# Designing a nanobody against an Hfq-related protein

The target is an Hfq-related domain-containing protein from Acidobacteriota, and the sequence may cover only one of its domains.

Target sequence: MGMGKRAAPPEQTNAENFYYQKQMQSRTPMVIVLRDGEEVHGIIEWYDKQCIKVNRENGEANLMIYKPAIKYMYKEGEGS

Starting nanobody: QVQLQESGGGLVQAGGSLRLSCAASGTTLSDKAMGWYRQAPGKERELVASISSFGLTDYADSVKGRFTISRDNAKNTVYLQMNSLKPEDTAVYYCAVGPVFYARYEDAYDYWGQGTQVTVSS

Predicted starting complex, target first:
Amino acid sequence: MGMGKRAAPPEQTNAENFYYQKQMQSRTPMVIVLRDGEEVHGIIEWYDKQCIKVNRENGEANLMIYKPAIKYMYKEGEGS
Amino acid sequence: QVQLQESGGGLVQAGGSLRLSCAASGTTLSDKAMGWYRQAPGKERELVASISSFGLTDYADSVKGRFTISRDNAKNTVYLQMNSLKPEDTAVYYCAVGPVFYARYEDAYDYWGQGTQVTVSS
């Protein structure tokens, strides 16, 4: 009778997108750790499927980072 | 050839309402960020409202509670509902689209409309 009323939950969530959107909306300073160990400090300006654009301060170039180069990221100050 | 066509501007009395529309051709908006910017004479262009590909909205503090951005992906169109208009809202309003899911900075937008004048009389 109600068959087909409820779709199964999606196999994929959008948790990555929600994380980016949350940090970008508040303009959270981020630490992005690359797979070679380089740390990038900045605010995420935009992102798409493949890339994250990060604005940096102190005369450093802004970076478009390809997501496969990223090891992990976190909010600046969370480790202190 | 991406094109953005703005409409709905005009002259309105303070306290009134306008609804701006921005119809896109040459691209599909459903996976893109859209924004409305405005520029008053002698001032820098400023963000009014933006909407991510997932529907997350941002507003300038000066318009929060009065303006609402929305999108209709089936019509490939983004809207700006402007209520309780003030003389300070007088400006040319520009629609913009970026090939990104979400943008917090103007330089993420690659295509811009020609602008529509909004004039709010006191």
């Amino acid at each position: 009778m109600g068959m087909g009323k409820r779709a199964a939950p999606p196999e994929q969530t959008n948790a990555e997108n929600f994380y980016y959107q949350k940090q970008m909306q508040s303009r959270t300073p981020m630490v992005i750790v690359l797979r070679d160990g380089e740390e990038v400090h900045g605010i995420i300006e935009w992102y798409d499927k493949q890339c994250i654009k990060v604005n940096r301060e102190n005369g450093e170039a802004n970076l478009m980072i390809y997501k496969p180069a990223i090891k992990y990221m976190y909010k600046e100050g969370e480790g202190s | 050839q991406v094109q953005l066509q703005e409409s709905g501007g005009g002259l309105v009395q303070a306290g009134g309402s306008l609804r701006l529309s921005c119809a896109a051709s040459g691209t599909t908006l459903s996976d893109k960020a859209m924004g409305w910017y405005r520029q008053a004479p002698g001032k820098e262009r400023e963000l009014v409202a933006s909407i991510s590909s997932f529907g997350l909205t941002d507003y300038a503090d000066s318009v929060k509670g009065r303006f609402t951005i929305s999108r209709d992906n089936a019509k490939n169109t983004v809207y700006l509902q402007m209520n309780s208009l003030k003389p300070e809202d007088t400006a040319v309003y520009y629609c913009a689209v970026g090939p990104v899911f979400y943008a917090r900075y103007e330089d993420a937008y690659d295509y811009w409309g020609q602008g529509t004048q909004v004039t709010v009389s006191s």

The site spans a helix bearing the target's Q21, M24 and Q25, loop residues R27, D48 and K49, and a strand that includes E45, W46 and Y47. The nanobody approaches it with its CDR2 and CDR3 loops.

Every structure and outcome here is a prediction, with no binding measurements behind it. Each round changes the reference, meaning the best nanobody so far. Numbering runs sequentially along each chain and follows no antibody scheme.

## R104W

In CDR3, R104 hydrogen-bonds to the backbone of the target's M24 and Q25, pairs its own backbone with E45, and lies near the like charge of R27. What happens with tryptophan here?

The predicted effect is negative, and the nanobody has no reliable placement. Tryptophan removes the charge repulsion, but its broad, rigid rings may fit poorly between helix and strand.

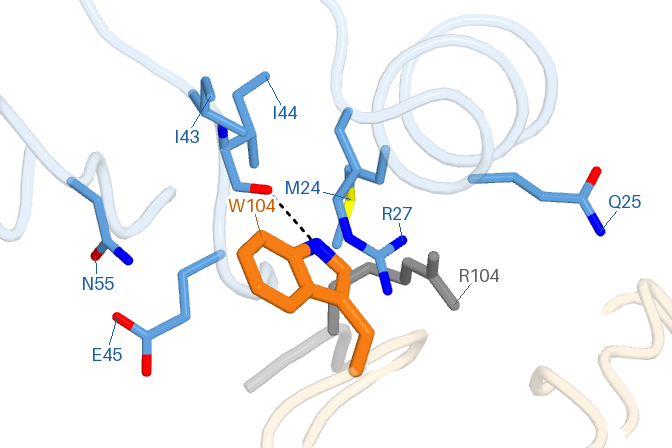
R104W near the target's M24, Q25, R27 and E45, with the old side chain gray, the new one orange and target residues blue. Here and below, any dashes link polar atoms that lie close in one sampled model; the discussion ignores those that don't recur across predictions.

## D107N

D107 in CDR3 sits close to another negative charge, the target's E45. How does neutral asparagine compare?

It comes out far behind in the prediction, with no dependable binding geometry. The contacts do not explain this, though the aspartate may help shape its own loop.

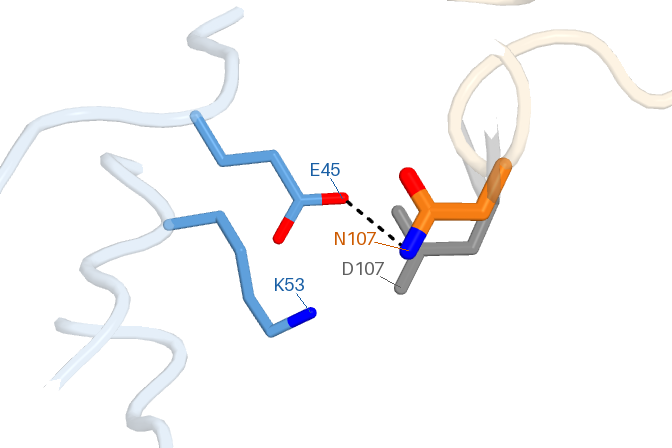
D107N with the target's E45 and K53.

## L56Q

L56 in CDR2 rests against the target's Q21 and Q25. What does a glutamine do among these glutamines?

The predicted effect is negative, and the complex becomes uncertain. Leucine probably covers the helix surface better than an amide that must shed water to sit there.

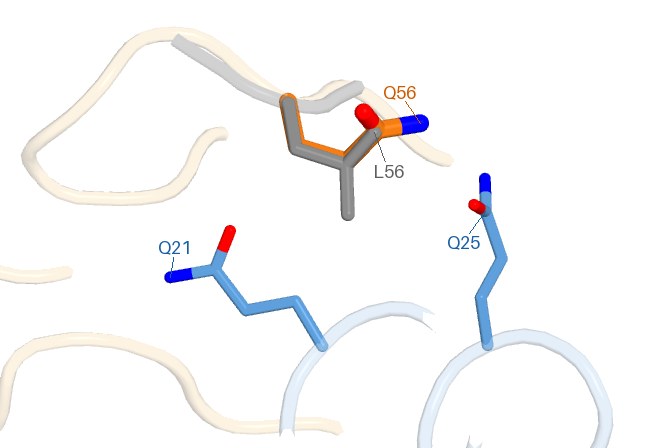
L56Q with the target's Q21 and Q25.

## F54L and Y102E

F54 in CDR2 touches the target's N17 and Q21, while Y102 in CDR3 lies against Q21, M24 and Y47 and pairs backbones with Y47. What follows from substituting leucine and glutamate, respectively?

The pair falls far behind in the prediction, without a trustworthy pose. Losing two rings and putting a charge beside the target's methionine could both hurt, but their shares cannot be separated.

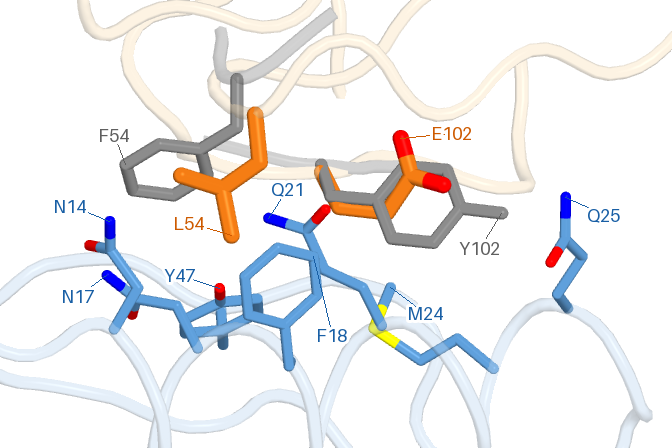
F54L and Y102E with target residues including N17, Q21, M24 and Y47.

## P99D

P99 in CDR3 only grazes the target's D48. How does aspartate fare there?

The predicted effect is positive, and this design becomes the reference. D99 also just brushes D48, so direct contacts do not explain the gain. Replacing proline may let the loop settle more comfortably.

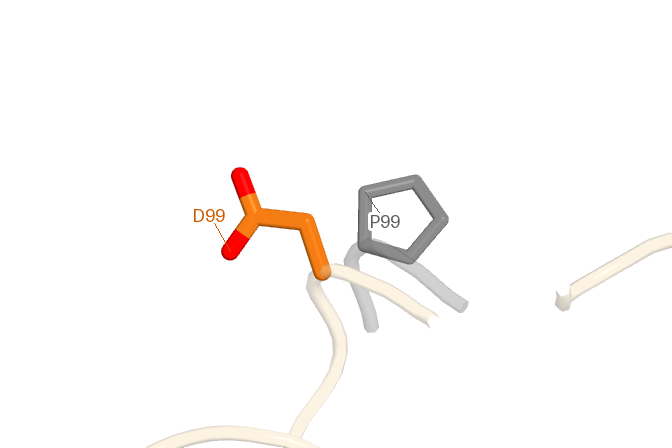
P99D, with no target residue close enough to be drawn.

## S52G

S52 in CDR2 makes marginal contact with the target's Q21. What happens when glycine removes its side chain?

The design comes out behind in the prediction. G52 keeps no consistent contact, the binder's F54 leaves the target's Q21, and its D58 loses a hydrogen bond to Q25. Flexible glycine likely loosens the loop that positions them.

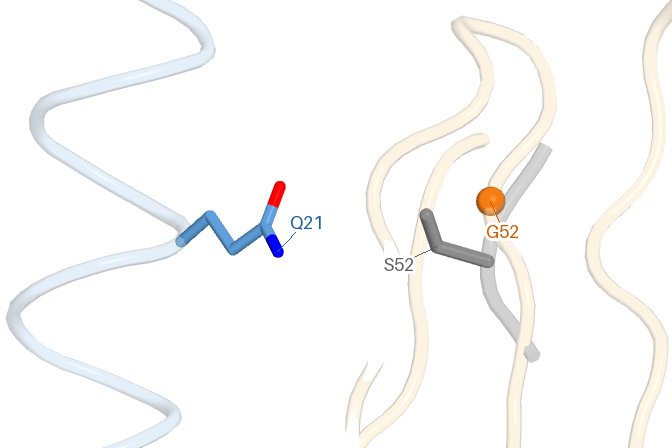
S52G with the target's Q21.

## F101A

F101 in CDR3 lies against the target's Q12, Y47, D48 and K49 and pairs backbones with Y47. What is the effect of trimming it to alanine?

The predicted effect is strongly negative, leaving no credible docking arrangement. A methyl group presumably cannot cover the surface that the ring does.

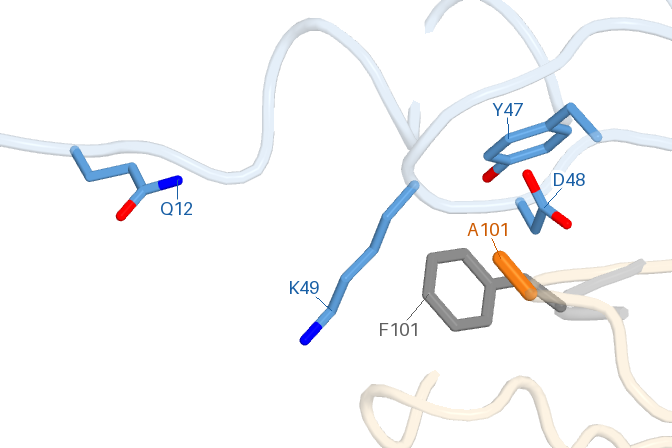
F101A with the target's Q12, Y47, D48 and K49.

## F101L and A103S

Near F101 and its patch around the target's Y47, the binder's A103 lightly brushes the target's M24, E45 and W46. How do leucine at 101 and serine at 103 perform together?

They come out behind in the prediction. L101 retains the contacts with the target's Y47, D48 and K49 but not Q12, while S103 hydrogen-bonds to the backbone of E45 and touches W46. CDR2 contacts also shift, with L56 trading the target's Q25 for F18. The new bond apparently does not make up for what is lost.

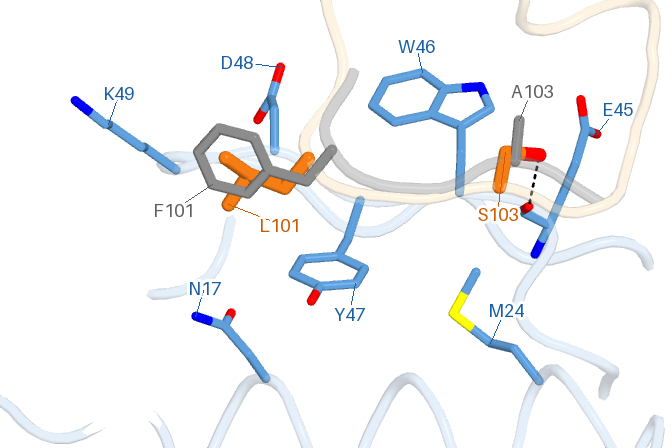
F101L and A103S with target residues including E45, W46, Y47, D48 and K49.

## S30R and Y102I

S30 in CDR1 has no regular target contact, whereas Y102 touches the target's Q21, M24 and Y47. What do arginine at 30 and isoleucine at 102 bring?

A large negative effect is predicted, and the binder's placement is unresolved. Losing the tyrosine ring is a plausible cause, but the arginine cannot be ruled out.

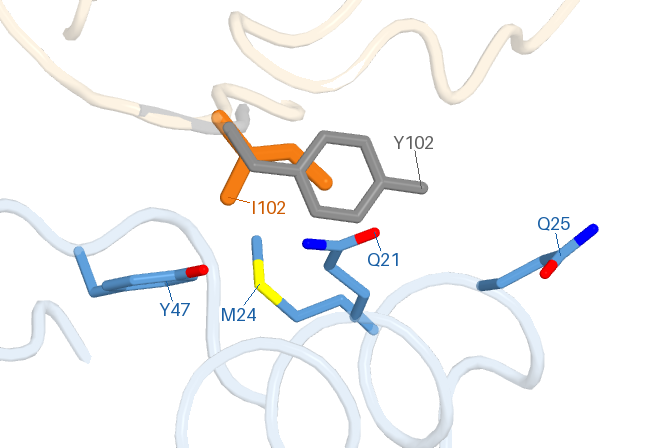
Y102I with the target's Q21, M24, Q25 and Y47.

## F101L

What happens if leucine replaces the F101 ring beside the target's Y47, D48 and K49, with A103 left alone?

This version lands far behind in the prediction and has no reliable pose. Hydrophobicity alone seems insufficient, suggesting that a flat ring matters. The milder loss when A103S is also present implies that serine partly compensates for the leucine.

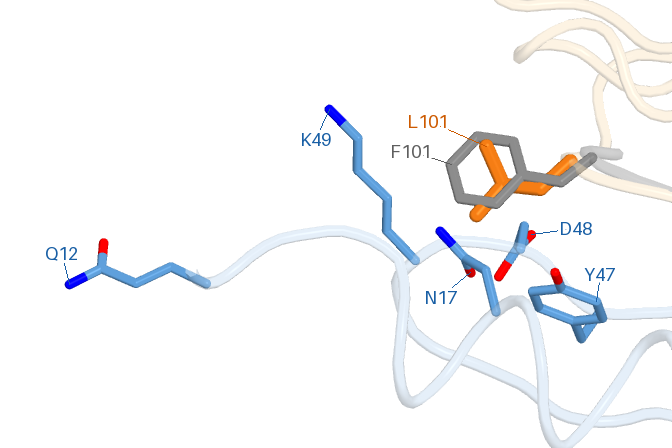
F101L with the target's Q12, N17, Y47, D48 and K49.

## D58H

D58 in CDR2 hydrogen-bonds to the target's Q25. How does histidine do in its place?

The predicted effect is strongly negative, and no convincing complex emerges. Histidine can also form hydrogen bonds, but its bulk and lack of negative charge may suit this spot poorly.

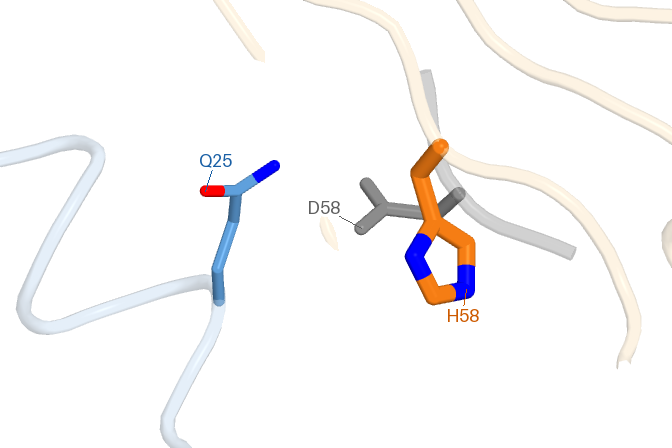
D58H with the target's Q25.

## A108V

A108 in CDR3 sits against the target's W46. What comes of enlarging it to valine?

Valine comes out behind in the prediction. It keeps W46 and adds the target's E45, while the binder's Y102 gains contact with Q25. The added contacts do not account for the loss, though a branched side chain may crowd this spot.

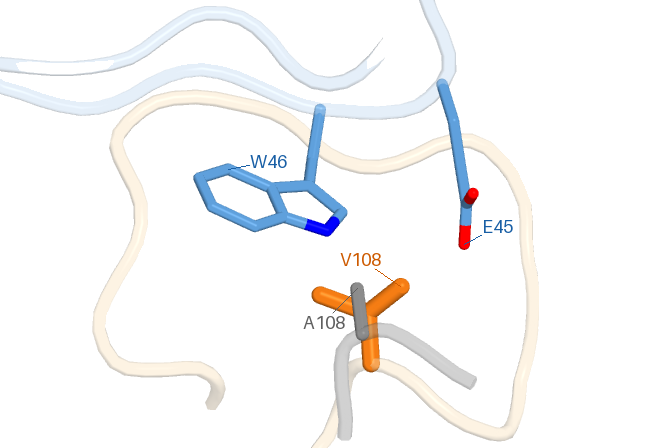
A108V with the target's E45 and W46.

## F54A and R104Y

F54 touches the target's N17 and Q21, and R104 bonds to the backbone of M24, Q25 and E45. What results from alanine at 54 and tyrosine at 104?

The combination trails far behind in the prediction, with its position on the target in doubt. Tyrosine may share tryptophan's trouble fitting at 104, but losing the ring at 54 could matter as much.

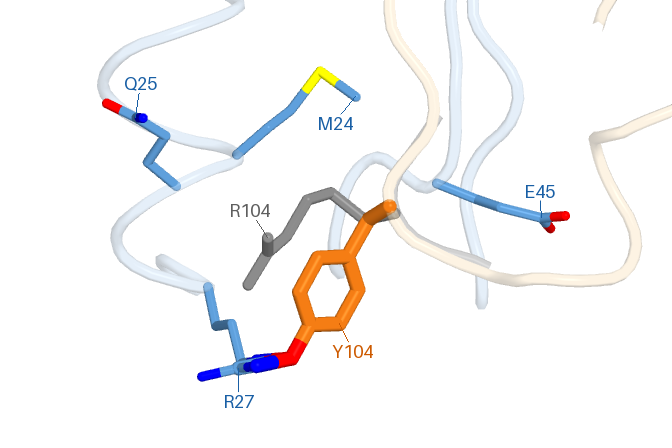
R104Y with the target's M24, Q25, R27 and E45.

## R104I

R104 still reaches the target's M24 and Q25 while carrying its positive charge close to R27. How does isoleucine compare?

It comes out far ahead in the prediction and joins P99D in the reference. I104 gives up the hydrogen bonds to the helix, nestles against the target's M24, R27 and E45, and keeps the backbone pairing with E45. Charge removal is unlikely to be the whole reason, since tryptophan removes it too. A compact hydrophobic shape probably suits the methionine and the carbon stems of the charged residues.

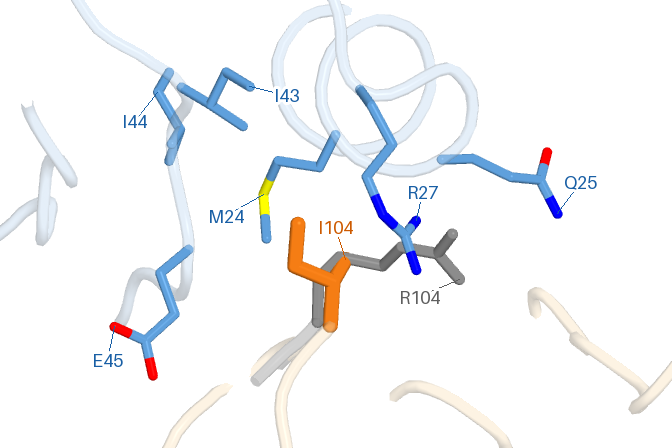
R104I with target residues including M24, R27 and E45.

## S52P and F101Y

S52 skims the target's Q21, and F101 lies along Y47, D48 and K49. What do proline at 52 and tyrosine at 101 do together?

The predicted effect is positive, and both are carried forward. Y101 preserves the ring's contacts and the backbone pairing, while P52 settles against the target's Q21. Nearby, F54 gains the target's N14 and a backbone hydrogen bond to Q21, L56 shifts its packing from Q21 and Q25 to F18, and T57 loses its bond to Q25. Proline may stiffen CDR2, but neither change can be credited alone.

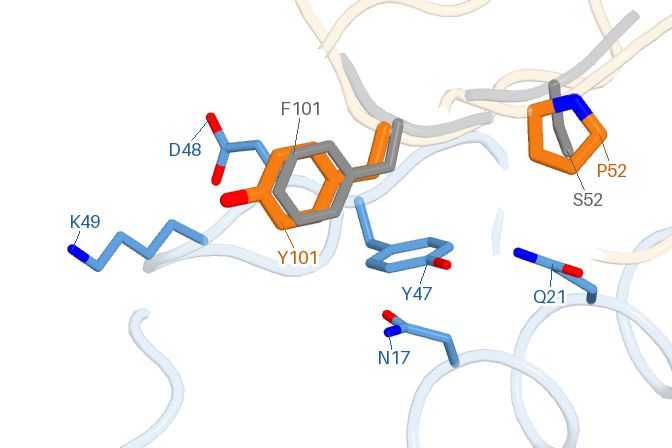
S52P and F101Y with the target's N17, Q21, Y47, D48 and K49.

## Y102G

Y102 now touches the target's Q21, M24, Q25 and Y47, hydrogen-bonds to Q25, and pairs backbones with Y47. What happens with glycine?

The design drops behind in the prediction. G102 retains only the backbone pairing, although the binder's D58 gains a salt bridge to the target's R27. The ring likely earns its place by spanning helix and strand.

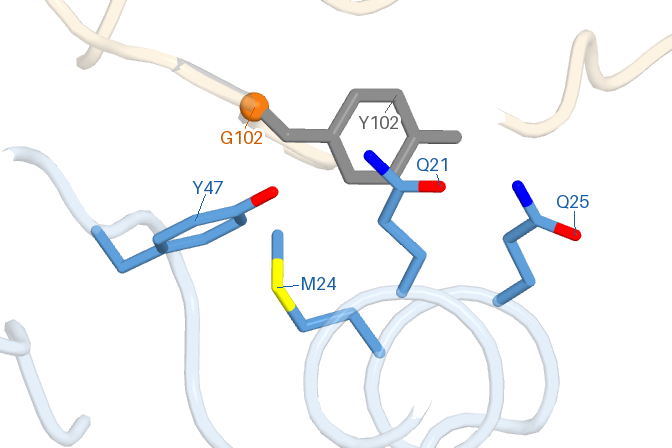
Y102G with the target's Q21, M24, Q25 and Y47.

## I104V

I104 sits among the target's M24, R27 and E45. How does valine, one carbon smaller, fare?

The predicted effect is negative. V104 keeps those partners and adds a backbone hydrogen bond to R27, while the binder's Y105 gains the target's N55. The contacts give no clear reason, but valine may fill the space less completely.

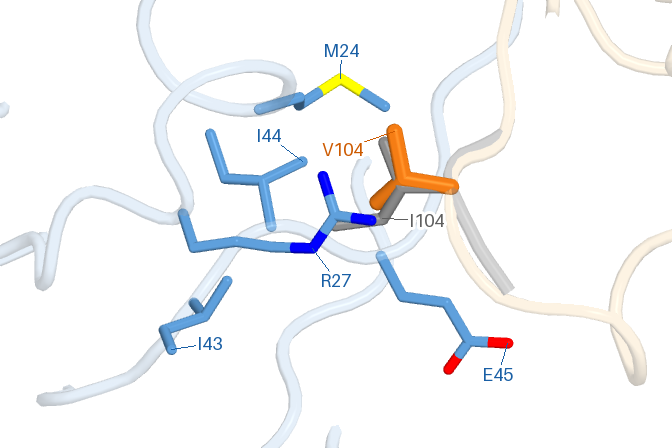
I104V with target residues including M24, R27 and E45.

## The final design

The best design carries S52P, P99D, F101Y and R104I. It comes out far ahead of the start in the prediction, with a confidently modelled interface.

Final nanobody: QVQLQESGGGLVQAGGSLRLSCAASGTTLSDKAMGWYRQAPGKERELVASIPSFGLTDYADSVKGRFTISRDNAKNTVYLQMNSLKPEDTAVYYCAVGDVYYAIYEDAYDYWGQGTQVTVSS

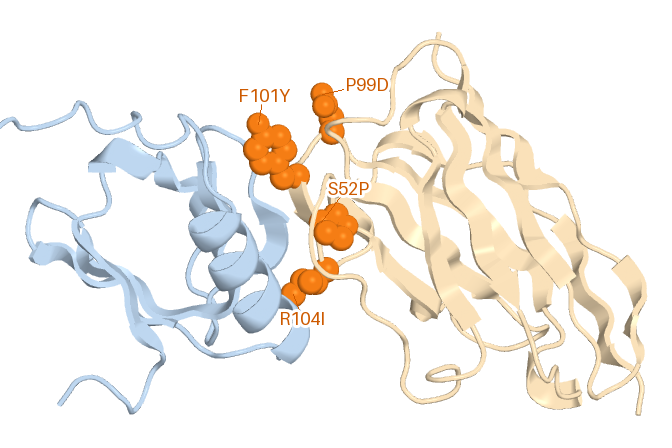
The final complex, with the target pale blue, the binder pale orange and side chains that differ from the start as orange spheres.

## What does this target want from a binder?

The predictions favor a CDR3 that pairs its backbone with the target's Y47 and E45 through positions 101, 102 and 104. They favor an aromatic ring at 101 along the target's Y47, D48 and K49, and tyrosine at 102 reaching to the helix. At 104, isoleucine against the target's M24 and R27 does better than arginine, bulky tryptophan or smaller valine. Alanine is preferred to valine at 108 beside the target's W46, and aspartate to proline at 99.

Along the target's helix, the predictions favor a CDR2 with leucine at 56 and aspartate at 58. Phenylalanine at 54 and proline at 52 belong to the best design, though neither is tested in isolation. The changes to avoid are glycine at 52, glutamine at 56, histidine at 58, loss of the ring at 101 or 102, and asparagine for D107, even though that aspartate lies near a like charge.